A phenylalanine on a helix, close to a proline-containing loop, marks this site on a response regulator receiver domain-containing protein from Sinomicrobium. Around it lie valines, a leucine, a tyrosine and several charged side chains. The binder is a nanobody, and each variant is made from the running best and compared with it. All structures and binding outcomes here come from prediction, not measurement.

Target sequence: MSLKVLVIEDDVVFCRLLTKYLNNNQILTKDAQSAAQAREILAAEQFDFIITDYKLPDQDGLSVLEGIKDGPNKNAKTLLMSRFKEDDMVSRARELGVLDFVQKPIKPNELLVLLEKLK

Starting nanobody: DVQLVESGGGSVQAGGSLRLSCAASGRTSRISIVAWFRQAPGKEREFVVAIDLSLGVISYADSVKGRFTISVDNAKDTVYLQMNSLKPEDTAVYYCAAYVLSDDGRSARTYWGLGTQVTVSS

Here is the predicted structure of the unmutated complex.
């Protein structure tokens, strides 16, 4: 019954609060603060959910999701965090099969509820 | 902008206690999360604890759970870290951090203090 989740978020305070909150609620959660770090983790481990910020310091989060189609995470459920929806972002997310958009800022308990709903 | 000033660090023997303070000034009404991180020489900065101020949700690192307690004094815009049963492994510079929302709520930024040294001798 343990979900395994990767959170991709460049702000370390928000990222670690969220990650620790989910872990404390029996969701095995790892984090990454860049697209490059995320790709290394995704090449080595399989996750049930990948939750990525759209804006990352090196590349956008949708580019990370494009890369999972050929690896161990091709069937992972994906969520996109963003402050605003833009037409190009929405079109790319839809093509990549993103399950839902998470409008930032989001509180950890709201994300927990969403994950329980989508699992 | 938000400024964070840590205080209360020092040297103690193993098993001792210290209380760190993080005083916030500036645009403090938009602070959403306050956290403590620490960094030992030659190591990466590591998470210690964070509190979501609106929900009161607190998350501790496993290594400090049961020994450290975070608390908030809203009247003084100050966050405290009570550190009990200190171990030599707790030796580090402790940094306060605040995750601050913009006025319109559309963005957020983390501000850091300069840190306070905690040294625990065996």
């Amino acid at each position: 019954m343990s979900l395994k989740v990767l959170v991709i978020e460049d702000d370390v305070v928000f990222c670690r609060l969220l990650t620790k909150y989910l872990n404390n609620n029996q969701i095995l959660t790892k984090d990454a603060q860049s697209a490059a770090q995320a790709r290394e983790i995704l090449a080595a481990e399989q996750f049930d959910f990948i939750i990525t910020d759209y804006k990352l310091p090196d590349q956008d989060g949708l580019s990370v999701l494009e890369g999972i189609k050929d690896g161990p995470n091709k069937n992972a459920k994906t969520l996109l965090m963003s402050r605003f929806k833009e037409d190009d972002m929405v079109s790319r997310a839809r093509e990549l099969g993103v399950l839902d958009f998470v409008q930032k800022p989001i509180k950890p308990n709201e994300l927990l509820v969403l994950l329980e709903k989508l699992k | 902008d938000v400024q964070l000033v840590e205080s209360g660090g020092g040297s103690v023997q193993a098993g001792g206690s210290l209380r760190l303070s993080c005083a916030a000034s500036g645009r403090t009404s938009r602070i959403s999360i306050v956290a403590w991180f620490r960094q030992a020489p030659g190591k990466e900065r590591e998470f210690v604890v964070a509190i979501d101020l609106s929900l009161g949700v607190i998350s501790y690192a496993d290594s400090v759970k049961g020994r450290f307690t975070i608390s908030v004094d809203n009247a003084k815009d100050t966050v405290y870290l009570q550190m009990n049963s200190l171990k030599p492994e707790d030796t580090a510079v402790y940094y306060c951090a605040a995750y601050v929302l913009s006025d319109d709520g559309r963005s957020a930024r983390t501000y850091w203090g300069l840190g306070t040294q905690v040294t625990v001798s065996s």

Numbering is sequential along each chain and follows no antibody scheme. At the start, the binder's Ile33 in CDR1 and its framework residues Phe37, Phe47 and Trp112 cover the target helix running from Val12 to Tyr21. CDR2 reaches the target's Leu17, Tyr21 and Lys107, while CDR3 meets Asp11, Pro105, Arg83 and Phe84.

**Variant 1: R30N/S32W/D52L**

The binder's Arg30 and Ser32 in CDR1 have no lasting target contact, and Asp52 in CDR2 only grazes the target's Leu17 and Pro108. The triple mutant comes out ahead in the prediction and becomes the running best. Trp32 lies against the target's Phe14, Pro105, Ile106 and Lys107, Leu52 meets Leu17 and Lys107, and Asn30 stays out of contact. Covering this largely nonpolar patch probably helps, though this comparison cannot divide the credit.

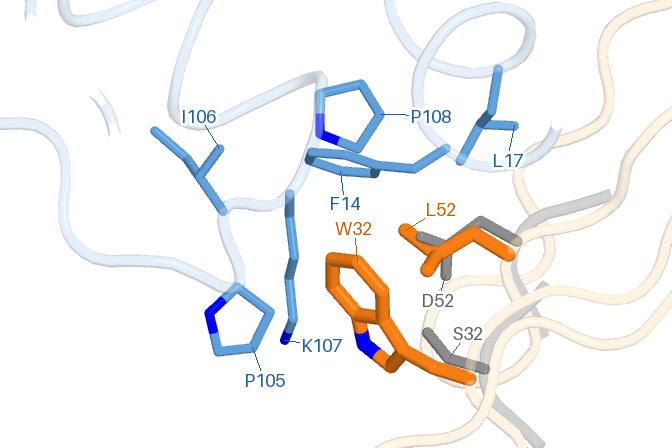
S32W and D52L near the target's Phe14, Leu17 and Pro105 to Pro108, with old side chains gray, new ones orange and target residues blue. Only one of the repeated predictions is pictured each time, with dashes for its possible hydrogen bonds; the text goes by what most predictions agree on, which may be fewer bonds.

**Variant 2: A50F**

Ala50 in CDR2 rests on the target's Leu17. Phenylalanine here is predicted to destabilize the complex and is dropped. The ring reaches the target's Arg16, Leu17 and Lys20, but the binder loses Leu52's contact with Lys107 and Asp62's salt bridge to Lys20. The extra bulk may push neighboring contacts apart.

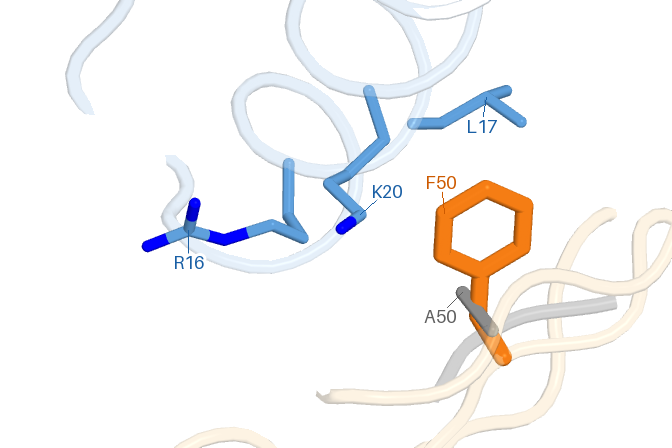
A50F with the target's Arg16, Leu17 and Lys20.

**Variant 3: R106G**

The binder's Arg106, in CDR3, leans on the target's Phe84. The calculation disfavors glycine, so arginine stays. Gly106 merely brushes the target's Arg83. Arginine's long chain and flat charged end suit an aromatic partner, and losing that contact or loosening the loop could explain the cost.

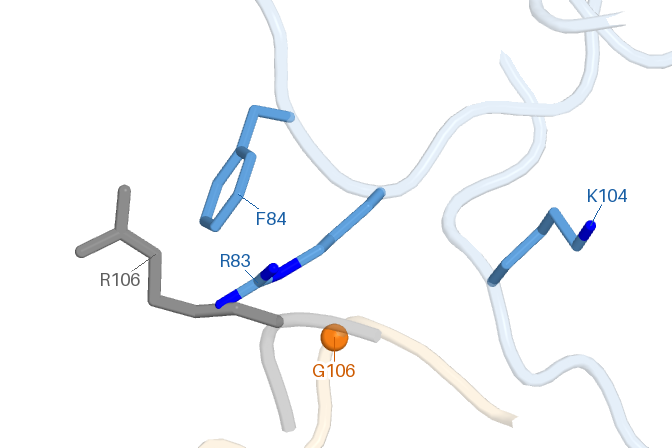
R106G with the target's Arg83, Phe84 and Lys104.

**Variant 4: L55I**

Leu55 in CDR2 sits against the target's Lys107. Isoleucine is computed to be favorable and enters the running best. It only skims the target's Lys107 and Asn109, so the contacts do not explain the gain.

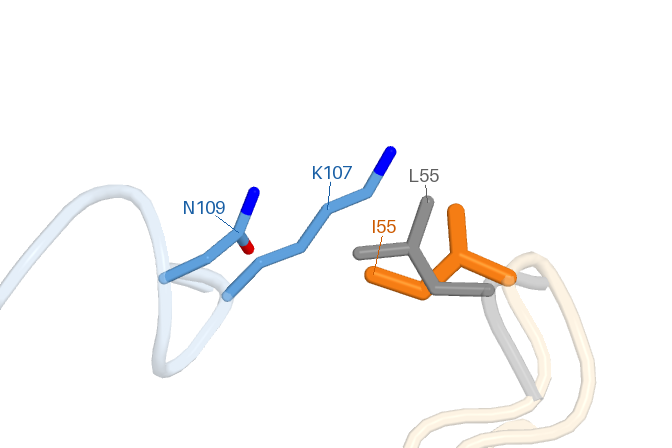
L55I with the target's Lys107 and Asn109.

**Variant 5: W32S**

This mutation restores the binder's original serine in place of Trp32, which covers the target's Phe14, Pro105, Ile106 and Lys107. It is expected to reduce affinity, and tryptophan is retained. Ser32 holds no stable contact, and the salt bridge from the binder's Asp62 to Lys20 also disappears. This isolates one mutation from variant 1 and suggests that the broad indole ring contributes by bridging the target's helix and loop.

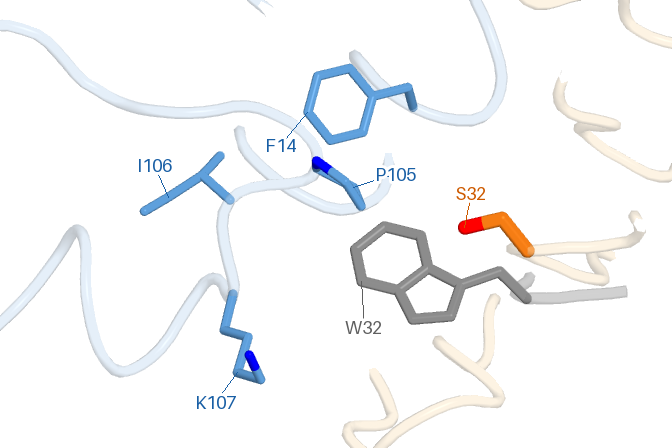
W32S with the target's Phe14, Pro105, Ile106 and Lys107.

**Variant 6: S107G**

The binder's Ser107 in CDR3 makes only glancing contact with the target's Arg83. Glycine leaves the prediction essentially unchanged and is not adopted. It grazes the same residue, so the serine side chain seems to add little.

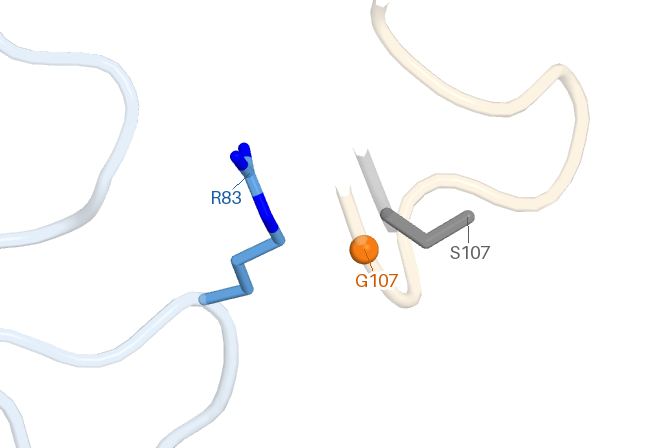
S107G beside the target's Arg83.

**Variant 7: I33F**

Ile33 in CDR1 nestles among the target's Val13, Phe14 and Leu17. With phenylalanine, the variant comes out far behind in the prediction and is discarded. No reliable pose emerges, so its contacts cannot be read. Crowding by the larger, rigid ring is one possible cause.

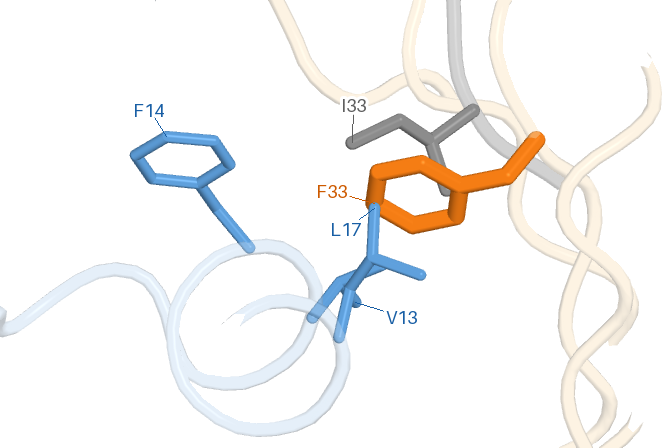
I33F with the target's Val13, Phe14 and Leu17.

**Variant 8: S59N**

Ser59 in CDR2 lies against the target's Lys20. Asparagine is strongly disfavored by the calculation, and serine remains. Asn59 keeps that contact and adds a hydrogen bond to the target's Asn24, while the binder's Ala35 loses Val13. An exposed hydrogen bond competes with water and may not repay disturbed packing, but the size of the penalty is hard to explain from these contacts.

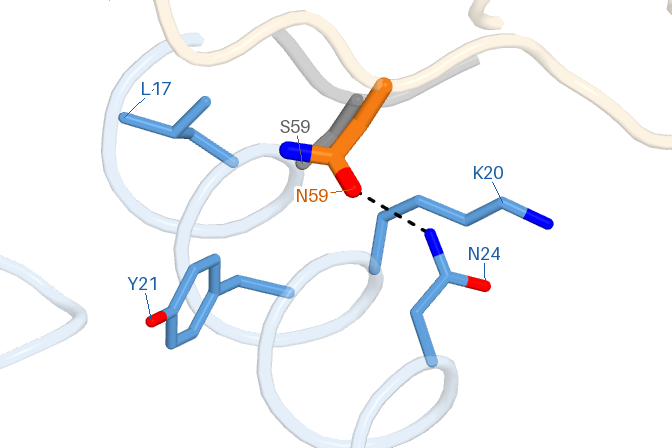
S59N with the target's Leu17, Lys20, Tyr21 and Asn24.

**Variant 9: L52F**

The binder's Leu52 contacts the target's Leu17 and Lys107. Phenylalanine comes out about level in the prediction, so leucine stays. Phe52 touches Leu17 and the whole stretch from Pro105 to Pro108, and the binder's Ala50, Val57 and Ser59 gain contacts too. However, Trp32 loses the target's Phe14, Ile106 and Lys107. The two rings appear to compete for one patch, with gains and losses canceling.

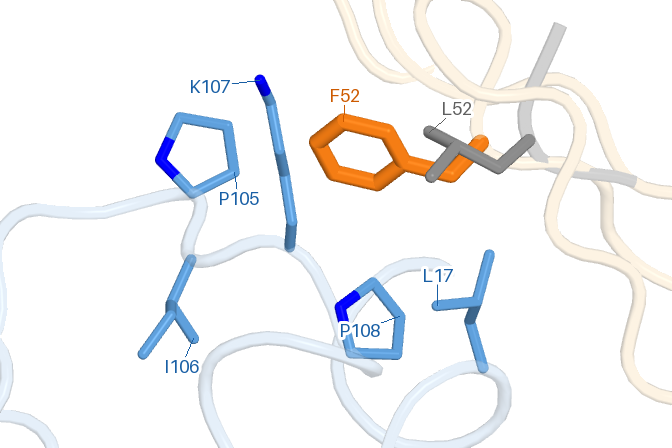
L52F with the target's Leu17 and Pro105 to Pro108.

**Variant 10: T110I**

Thr110 in CDR3 forms a hydrogen bond with the target's Asp11. Isoleucine is predicted to stabilize the complex and is carried forward. Ile110 hardly touches Asp11, and the pose shifts. The binder's Phe47 gains the target's Val12 and Val13, and Ala50 gains Leu17, while Trp32 loses Lys107 and Ile33 loses Val13 and Phe14. The benefit probably comes from this new seating, since isoleucine itself adds so little contact.

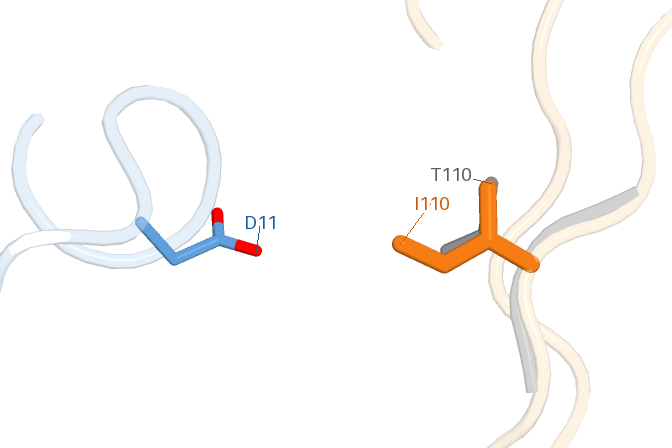
T110I near the target's Asp11, with the old binder laid onto the new pose.

**Variant 11: S107A**

The binder's Ser107 now lightly brushes the target's Pro105. Alanine makes no appreciable difference to the calculation and is left out. It keeps the same faint contact, which, like the glycine result, suggests that the hydroxyl is dispensable.

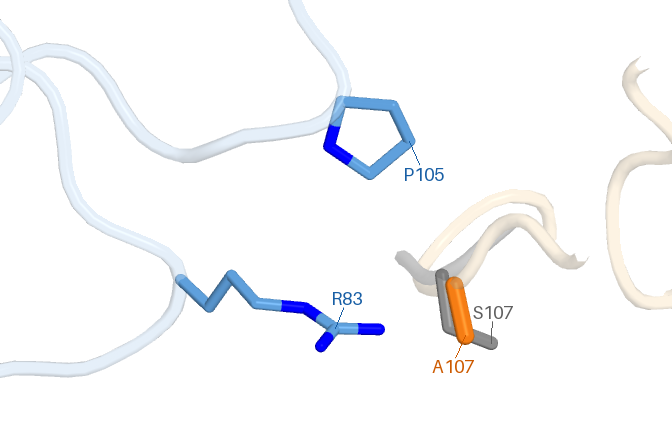
S107A with the target's Arg83 and Pro105.

**Variant 12: Y99I**

Tyr99 in CDR3 hydrogen-bonds to the target's Asp11 and presses against both Asp11 and Val13. Isoleucine is computed to be unfavorable, so tyrosine is kept. Ile99 retains only Val13. A purely nonpolar side chain may be a poor neighbor for the target's carboxylate.

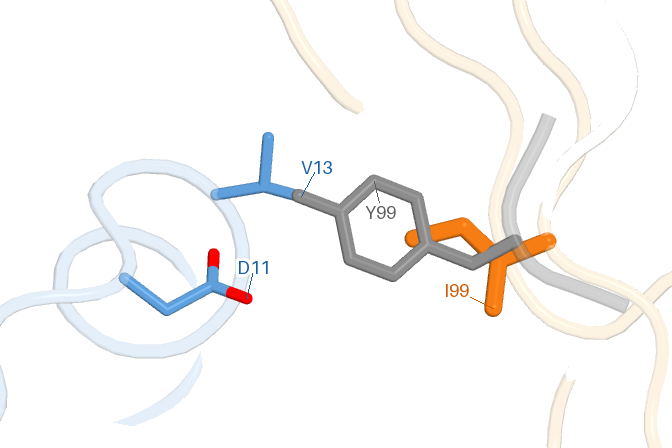
Y99I with the target's Asp11 and Val13.

**Variant 13: I55L**

In the shifted pose, the binder's Ile55 rests on the target's Tyr21. Returning to leucine is expected to enhance affinity, and this becomes the running best. Leu55 spans the target's Tyr21, Pro108 and Asn109. Variant 4 prefers the opposite isomer, but it precedes the shift, so the better shape seems to depend on how the binder sits.

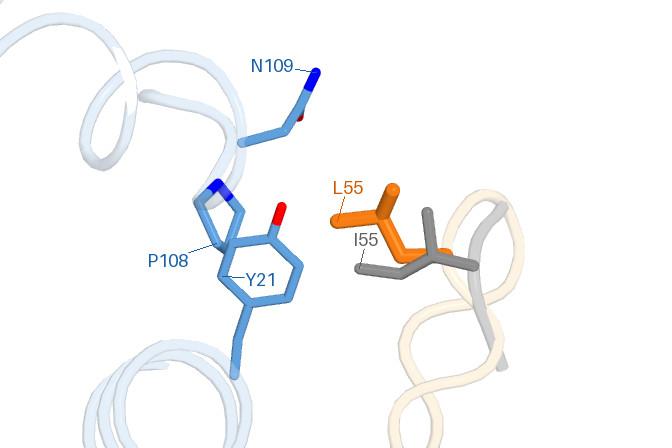
I55L with the target's Tyr21, Pro108 and Asn109.

**Variant 14: Y99N**

The binder's Tyr99 still touches the target's Val13 and hydrogen-bonds to Asp11. With asparagine, predicted affinity is about the same, and the running best is unchanged. Asn99 makes no persistent contact, so losing the hydrogen bond cannot by itself explain variant 12. Perhaps a polar residue is simply easier to accommodate near Asp11 than isoleucine is.

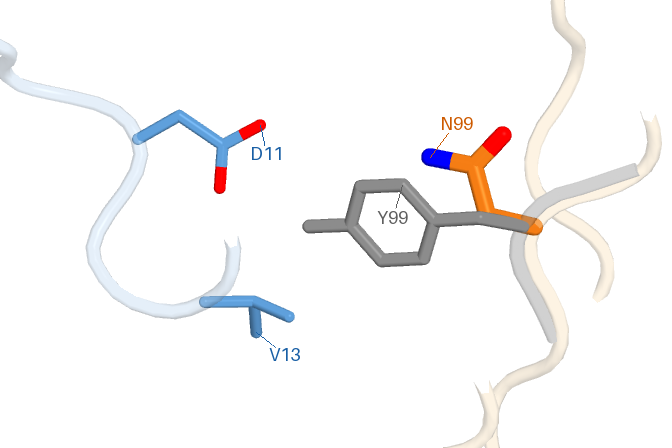
Y99N with the target's Asp11 and Val13.

**Variant 15: W32I/L52I/L55M**

The binder's Trp32 covers the target's Phe14, Pro105 and Ile106, Leu52 meets Leu17 and Pro108, and Leu55 meets Tyr21, Pro108 and Asn109. Together, the mutations are predicted to destabilize the complex severely, and none is kept. Ile32 falls out of contact, and Ile52 and Met55 both lose Pro108. Hydrogen bonds from the binder's Ser59 and Tyr60 backbone to the target's Arg16 also vanish. All three replacements are hydrophobic, so shape probably matters, though no single mutation can be blamed.

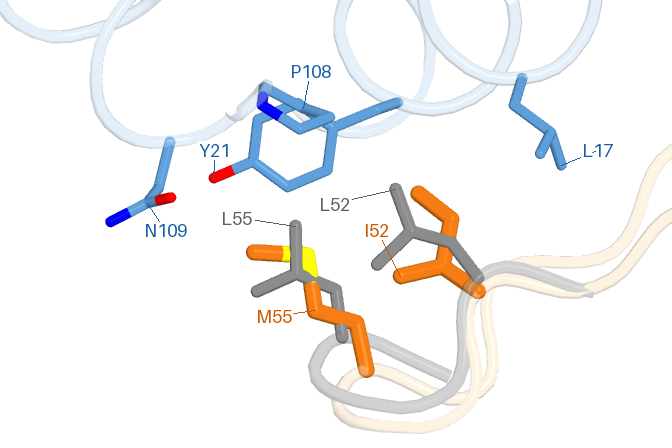
L55M and L52I with the target's Leu17, Tyr21, Pro108 and Asn109.

**Variant 16: I51F**

Ile51 in CDR2 has minimal contact with the target's Leu17. The calculation is indifferent to phenylalanine, which is not taken forward. Phe51 is just as marginal, and the binder's Ala35 loses Val13. This side chain probably points mostly away from the target.

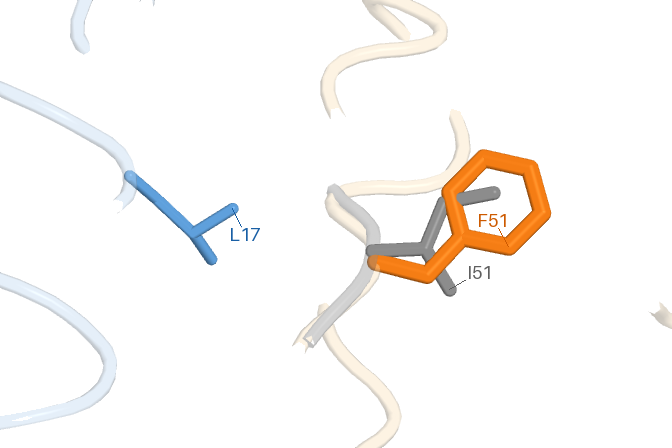
I51F beside the target's Leu17.

**Variant 17: I33F**

The mutation from variant 7 returns, with the binder's Ile33 now touching only the target's Leu17. It comes out behind in the prediction, and isoleucine stays. Phe33 reaches the target's Val13, Phe14 and Leu17, but Trp32 loses Phe14 and Leu55 loses Pro108. The penalty is milder than before, yet again consistent with too much bulk.

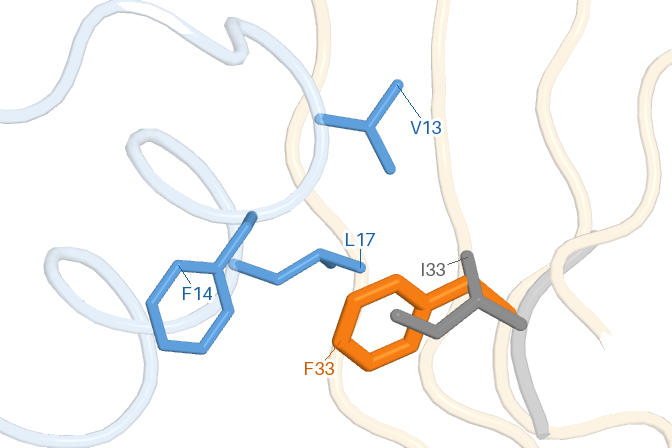
I33F with the target's Val13, Phe14 and Leu17.

**The overall best**

Variant 13 is the overall best, differing from the start by R30N/S32W/D52L/T110I. It comes out far ahead of the starting nanobody in the prediction, with a confidently modelled interface.

Final sequence: DVQLVESGGGSVQAGGSLRLSCAASGRTSNIWIVAWFRQAPGKEREFVVAILLSLGVISYADSVKGRFTISVDNAKDTVYLQMNSLKPEDTAVYYCAAYVLSDDGRSARIYWGLGTQVTVSS

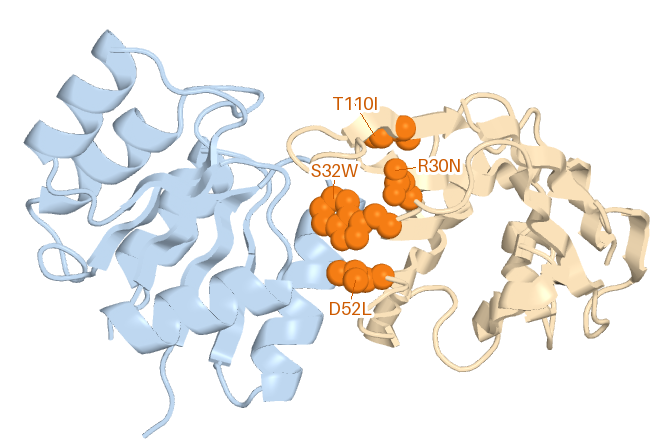
The final complex, with the target pale blue, the binder pale orange and side chains that differ from the start as orange spheres.

**What this target wants**

The predictions favor well-fitted hydrophobic coverage of the target's helix and neighboring loop. The best-supported choice is tryptophan at binder position 32, across the target's Phe14, Pro105 and Ile106. Around the target's Leu17, they favor isoleucine at binder position 33, a small alanine at 50, and leucine or phenylalanine at 52. In the final pose, leucine at 55 suits the target's Tyr21 and Pro108. The binder's Ala35, Phe37 and Phe47 cover the target's Val12 and Val13, though they are never varied.

Among the polar positions, the calculation prefers the binder's small Ser59, which ends up hydrogen-bonded to the target's Arg16. Near the target's Asp11, it accepts tyrosine or asparagine at binder position 99 and favors isoleucine over threonine at 110, apparently through the change in pose. Binder positions 51 and 107 tolerate the mutations tried.

The predictions argue against phenylalanine at binder positions 33 and 50, serine at 32, asparagine at 59, isoleucine at 99 and, at least in the earlier pose, glycine at 106. Above all, they discourage adding contacts at one position at the expense of its neighbors' packing.